# Substitutions in a minibinder against nucleoid-associated protein PbB2_00863

The target was the nucleoid-associated protein PbB2_00863 from Pseudomonadota, or possibly one domain of it.

Target sequence: MMKDLGGLMKTMQQMQAKVADAQKKMEKIEAEGSAGAGMVKITTNGEGKLLAISIDPSLCVPDDVEILEDLIKAAFEDSRKKVEASRGDMEKDLMGGLPLPPGFKMPF

Starting minibinder: PSPLEFAEQASRELEELADRLGASPLVRAIVRVFKAVFIEAAEEVSPEDADELIRLIASQQRFLAKLIEDEARRASQ

Structure prediction before any mutation:
Amino acid sequence: MMKDLGGLMKTMQQMQAKVADAQKKMEKIEAEGSAGAGMVKITTNGEGKLLAISIDPSLCVPDDVEILEDLIKAAFEDSRKKVEASRGDMEKDLMGGLPLPPGFKMPF
Amino acid sequence: PSPLEFAEQASRELEELADRLGASPLVRAIVRVFKAVFIEAAEEVSPEDADELIRLIASQQRFLAKLIEDEARRASQ
Repeated sequence: MMKDLGGLMKTMQQMQAKVADAQKKMEKIEAEGSAGAGMVKITTNGEGKLLAISIDPSLCVPDDVEILEDLIKAAFEDSRKKVEASRGDMEKDLMGGLPLPPGFKMPF
Repeated sequence: PSPLEFAEQASRELEELADRLGASPLVRAIVRVFKAVFIEAAEEVSPEDADELIRLIASQQRFLAKLIEDEARRASQ
């Protein structure tokens, strides 16, 4: 189980660093969402920051403002969905790879 | 307090905090690892190592409490 406190301390420090690193990576996850057959593209990250918007100029017409607004919302939602999926995958990988002291089992 | 009493109380505080703030499955898994590791260590620790173990538990408790709180703050944004 515990060979000595030094070994336990090192294992806990390694876990702490791995979790902190994973949290930083999750914040940096980026995903591009799209709507309107790709005419509107929006990129967000794991912090929820809007990083980029790309709008096809053909949508920049006064009569189409409500359509453009709807497509922006849809592209944003698509980006958020993809970010959350990537975050979930990373969380699953981290949970399976957590460093444990010798003799310990995953409690889940 | 004894190392065991300290580990049990620290684990209980983290579990209550995680429940109150709605911690993610990942963070809850880390709290369960904390509990399993430090309860068992506290049951086996020699008297001469008890104070050092308590300090390690306290250090890790502070780290995990911050992790839980930071996650909750991010989710409320």

All structures and changes in binding were computed rather than measured.

## R32A

R32, in helix 2 of the binder, rested against target P107. R32A left an about equally good binder in the prediction and was not kept. The alanine touched target F104 and P107, and binder V33 reached target L98, suggesting that the long, charged side chain was dispensable.

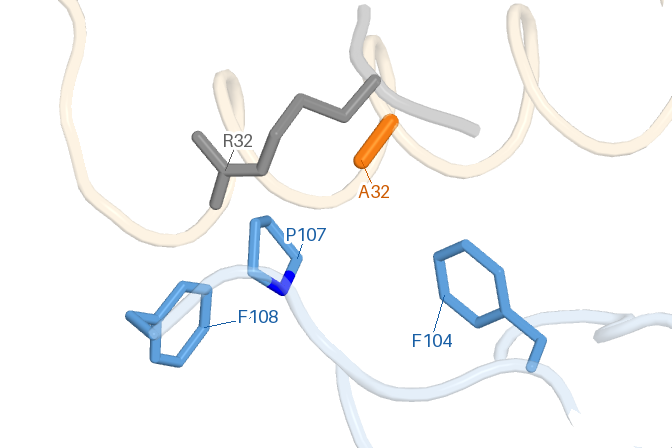
R32A beside target F104, P107 and F108, with the old side chain gray, the new one orange and target residues blue. In every panel, a dashed line is a polar contact in that particular model; some don't hold up in repeat predictions, and the text doesn't count them.

## L53M

Binder L53, in helix 3, lay against target L5. The point to note about L53M was that it left the predicted interaction essentially alone, so the starting design remained the running best. Methionine reached target L8 as well as L5, but one hydrophobic side chain apparently served as well as the other.

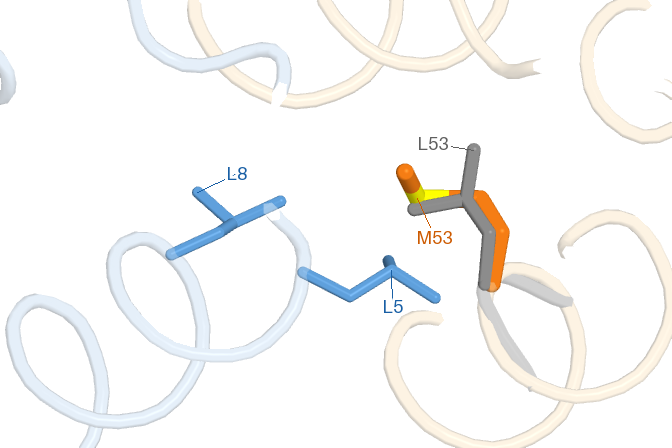
L53M with target L5 and L8.

## S11F

Binder S11, in helix 1, made no steady contact with the target. S11F improved predicted binding and became the running best.

The phenylalanine also lay clear of the target, but contacts shifted elsewhere. Binder F34 gained target M12 and M15, and binder F63 gained V19, while binder R32, V33 and Q60 drew back from target P107, L100 and M12, respectively. The benefit was presumably indirect, perhaps arising from altered packing among the binder's helices.

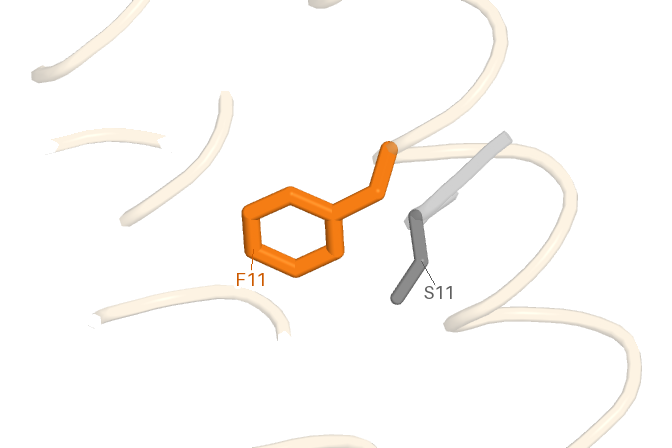
S11F, with no target residue near enough to be drawn.

## D49S

Binder D49, in helix 3, touched target L5. When D49S was evaluated, the predicted effect was neutral, and the substitution was set aside. Serine kept the same contact, which suggested that the negative charge contributed little beside a leucine.

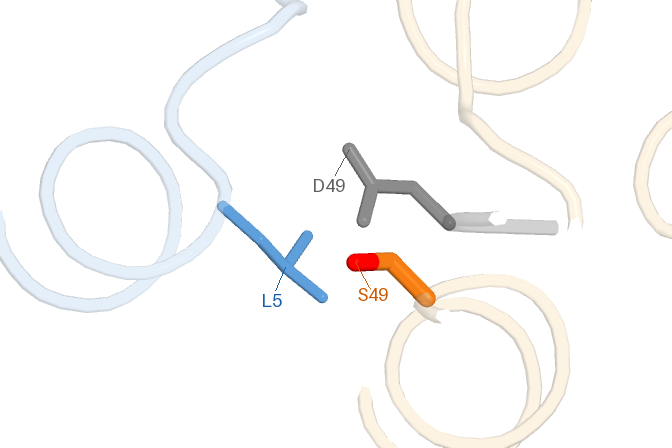
D49S next to target L5.

## F63T

The ring of binder F63, in helix 3, lay across target Q16 and V19. F63T left a far weaker predicted binder than the running best. The mutant could not be placed reliably on the target, so no new contacts could be assigned. A small, polar, β-branched residue probably could not replace the ring's broad surface.

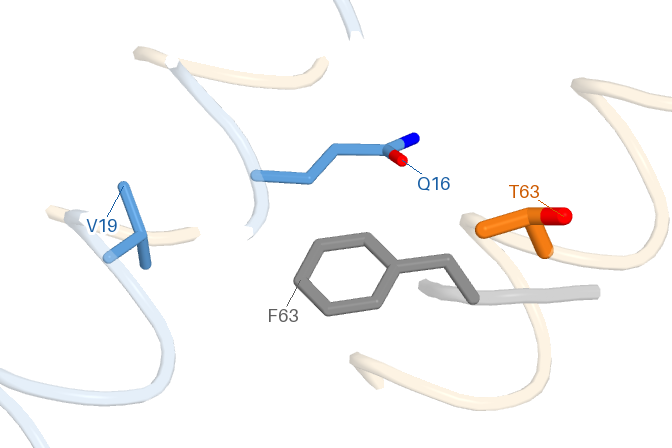
F63T with target Q16 and V19.

## A29F/F63I

Binder A29, in helix 2, grazed target M95 and F108, while binder F63 covered Q16 and V19. Together, A29F/F63I weakened the predicted interaction. F29 spread over target M95, L98, L100, F104, M106 and P107, whereas I63 only brushed target Q16. Losing the ring at 63 may have outweighed the new packing, although neither substitution was tested alone.

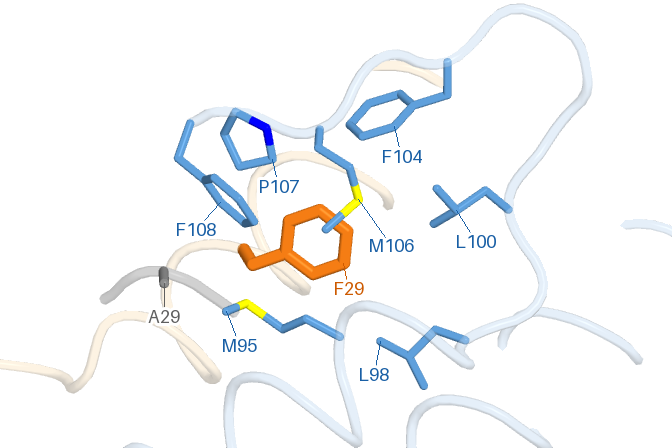
A29F among target M95, L98, L100, F104, M106, P107 and F108.

## L67H

Binder L67, in helix 3, sat against target V19 and Q23. L67H worsened computed binding. Histidine kept both contacts and even added a hydrogen bond to Q23. That bond probably failed to repay the cost of removing water from a polar ring beside a valine.

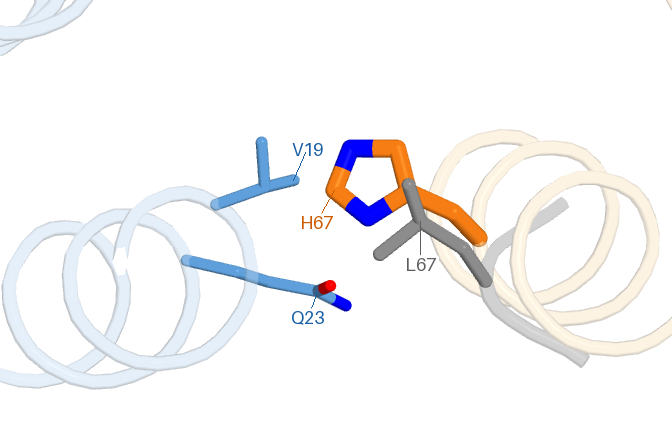
L67H facing target V19 and Q23.

## A29M/V33M

In helix 2, binder A29 lightly touched target M95 and F108, and binder V33 met target F104 and P107. The computed verdict on A29M/V33M was unfavorable. M29 contacted target M95, F104, M106 and P107, and M33 contacted target M95, L98, L100 and F104. Long side chains a turn apart may have crowded the target's loop.

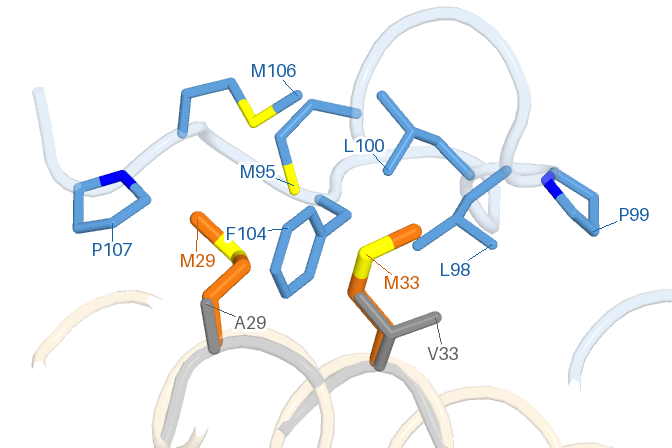
A29M and V33M with target M95, L98, P99, L100, F104, M106 and P107.

## V33M

This mutant changed only binder V33, the neighbor of target F104 and P107. V33M left a weaker predicted binder than the running best, which still carried only S11F. Methionine reached target M15, L98, L100, F104 and M106. The substitution was thus unfavorable even without A29M, perhaps because a long, flexible chain fitted poorly despite its wider reach.

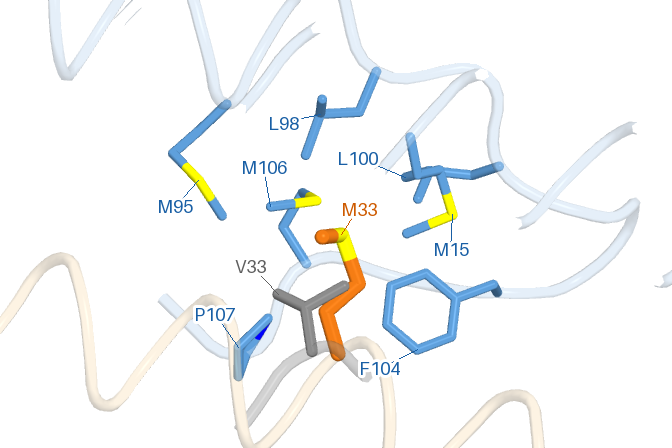
V33M amid target M15, M95, L98, L100, F104, M106 and P107.

## R32A on the S11F background

With S11F present, binder R32 made only glancing contact with target P107. Here R32A strengthened the predicted interaction, and S11F/R32A became the running best.

The alanine merely skimmed target F104. Binder A29, V33 and F34 gained target P107, L98 and V19, respectively, while F34 and V37 of the binder lost target M12. Removing the arginine may have let helix 2 settle differently. Since R32A had been neutral in the starting design, its value appeared to depend on S11F.

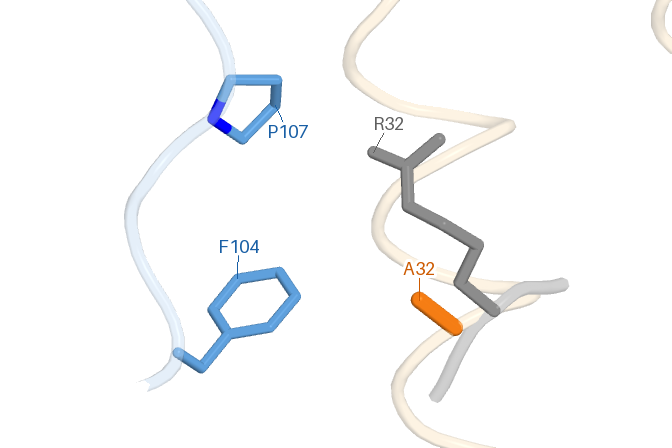
R32A near target F104 and P107.

## F63D

Binder F63 still rested on target Q16 and V19. With F63D, predicted binding worsened. Aspartate scarcely reached Q16, and binder F34 and L67 also lost target V19. A short, charged side chain seemed unable to sustain the hydrophobic cluster around that valine, though the contacts did not explain the larger penalty seen earlier with threonine.

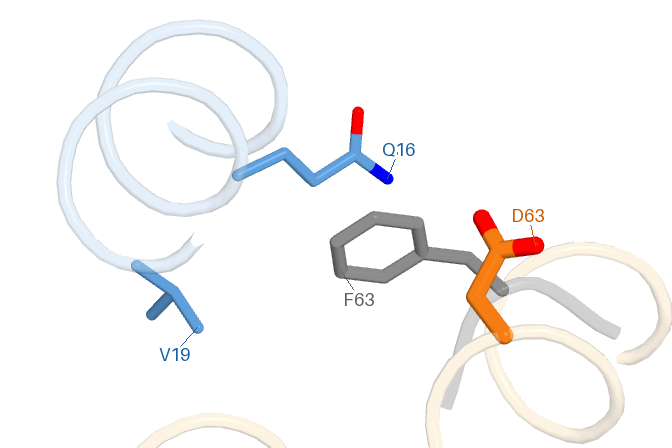
F63D opposite target Q16 and V19.

## F34W

Binder F34, in helix 2, contacted target M15 and V19. F34W was evaluated, and the prediction was unfavorable. Tryptophan kept those partners and added target M12, and binder L56 gained L8. However, binder I30, V33 and V37 lost target L94, L98 and M15, respectively, suggesting that the larger ring fitted at its neighbors' expense.

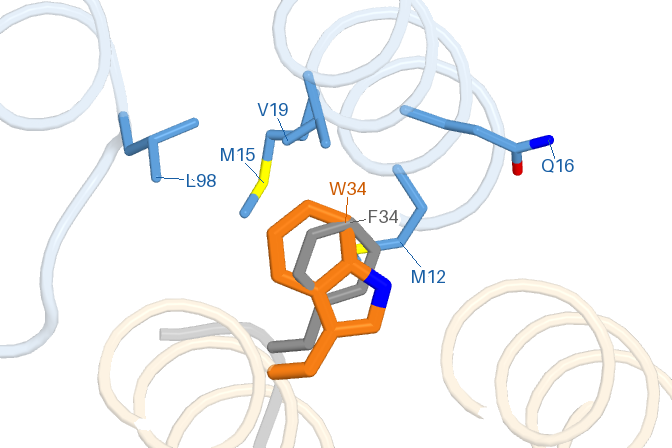
F34W with target M12, M15, Q16, V19 and L98.

## P25G/F34L

Binder P25, early in helix 2, touched target P107, and binder F34 lay on M15 and V19. P25G/F34L left a much weaker binder in the prediction.

G25 only grazed target F108, and L34 met target M12 and M15. Despite some gains elsewhere, binder L26, A29 and I30 lost target M26, P107 and V19, respectively. Glycine may have loosened the helix and leucine may have underfilled its site, but their effects could not be separated.

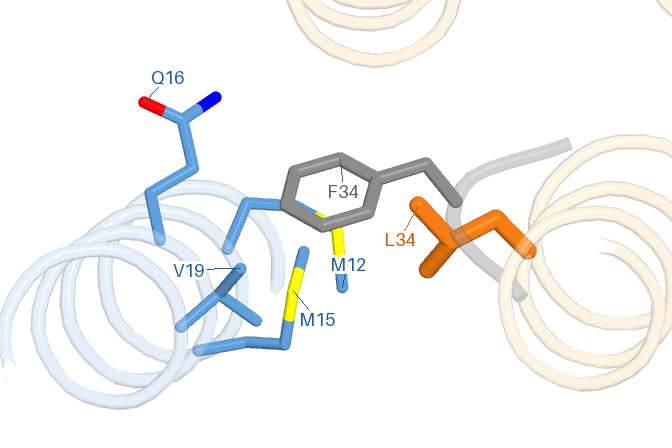
F34L with target M12, M15, Q16 and V19.

## V37A/F63Y

Binder V37, in helix 2, contacted target M15, while binder F63 spanned Q16 and V19. The net effect of V37A/F63Y was to weaken the modelled interaction.

A37 made only faint contact with target M1, L8 and M12, and Y63 kept target Q16 but lost V19. Binder L26 and A29 also shed contacts, and binder R74 approached the like-charged target R87. Reduced hydrophobic packing was a plausible cause, attributable to either substitution or both.

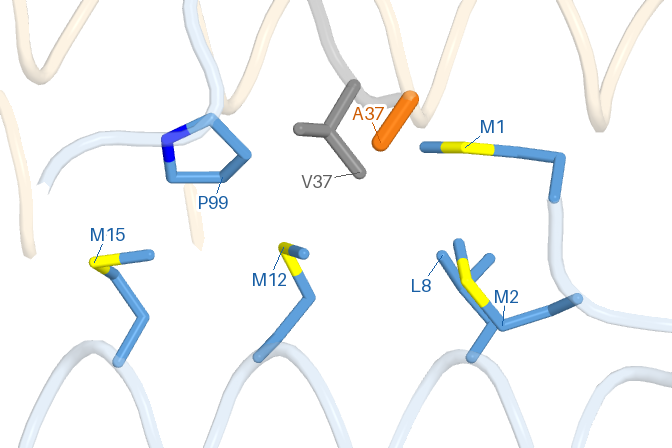
V37A near target M1, M2, L8, M12, M15 and P99.

## E52F

Binder E52, in helix 3, bordered target L5. E52F left predicted binding much as it was and was not carried forward. The ring touched target M9 as well as L5, but the site was perhaps too exposed for extra hydrophobic surface to help.

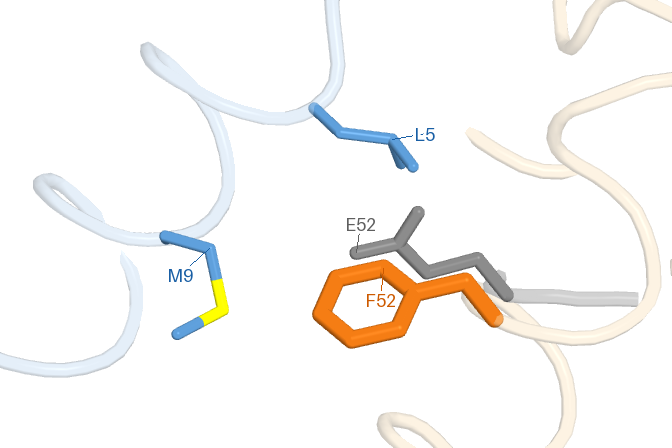
E52F beside target L5 and M9.

## F38L/D49M

Binder F38, in helix 2, lay against target L8 and M12, and binder D49 against L5. The computed verdict on F38L/D49M was favorable, and both substitutions joined the running best.

L38 retained target M12, while M49 lay along target K3 and L5. Binder E44 formed a backbone-to-backbone hydrogen bond with target M2, binder S46 met M1 and binder F34 regained M12, although binder L53 lost L5. The pair may have accommodated the target's N-terminal segment better. Neither was tested alone, but the neutral D49S suggested that charge removal was not enough.

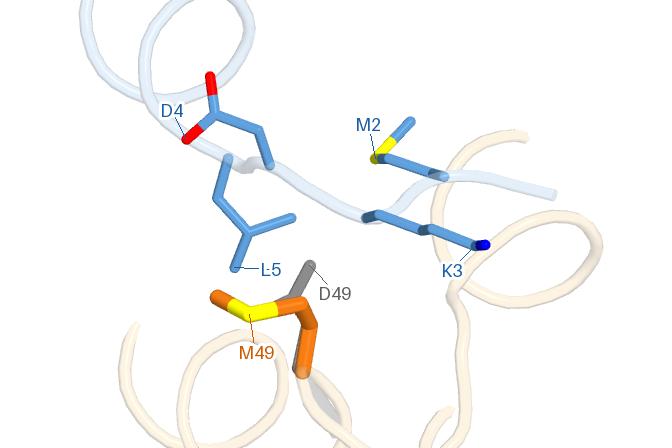
D49M alongside target M2, K3, D4 and L5.

## V33A

Binder V33 now nestled against target L98, L100 and F104. V33A left a predicted binder about as good as the running best, and valine was retained. Alanine kept only F104, but binder A29, A36 and V37 gained target F108, F104 and P101, respectively. The target's loop apparently adapted to a smaller residue more readily than it had to methionine.

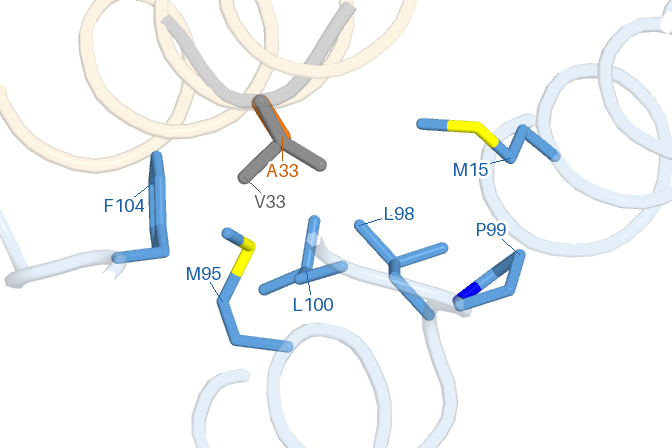
V33A with target M15, M95, L98, P99, L100 and F104.

## L26A

Binder L26, in helix 2, sat among target M26, E91, M95 and F108. L26A weakened the predicted interaction and was not kept. Alanine reached only E91, and binder R74 lost its packing against target E27 and neared the like-charged target R87. Leucine's length was probably needed to bridge these parts of the target.

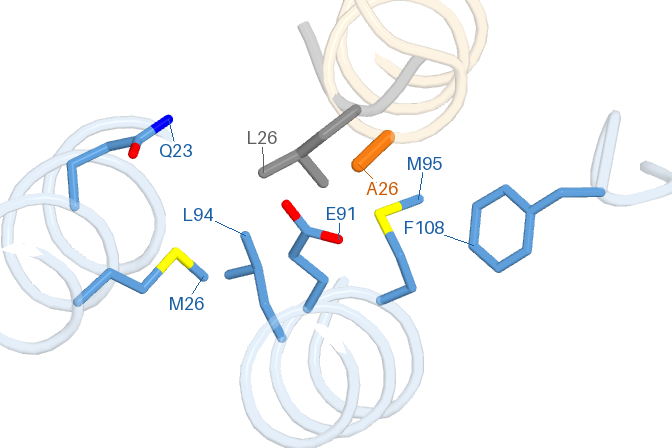
L26A among target Q23, M26, E91, L94, M95 and F108.

## S11F/R32A/F38L/D49M and what the target favored

The best design overall carried S11F/R32A/F38L/D49M. It was predicted to bind far better than the start, with a confidently modelled interface.

Final sequence: PSPLEFAEQAFRELEELADRLGASPLVRAIVAVFKAVLIEAAEEVSPEMADELIRLIASQQRFLAKLIEDEARRASQ

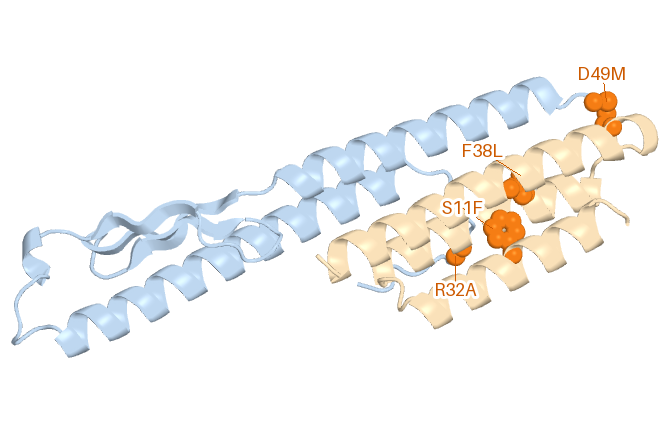
The final complex, with the target pale blue, the binder pale orange and side chains that differ from the start as orange spheres.

The predictions favored a largely hydrophobic face on binder helices 2 and 3, matched in size to a methionine-rich target. The clearest preferences were leucine at 26 against target M26 and M95, phenylalanine at 34 against M12 and M15, phenylalanine at 63 against Q16 and V19, and leucine at 67 against V19 and Q23. Untested polar contacts accompanied this face: hydrogen bonds from binder E44 and S46 to target M2 and from binder Q60 to target Q16, and a salt bridge from binder R74 to target E27.

The predictions also favored phenylalanine at 11, away from the interface, together with alanine at 32, and the pairing of leucine at 38 with methionine at 49. Position 33 accepted valine or alanine, while 52 and 53 tolerated the substitutions tried. The changes to avoid were polar residues at 63 or 67, truncation at 26, methionine at 33 and tryptophan at 34. A side chain that touched more of the target did not reliably improve predicted binding.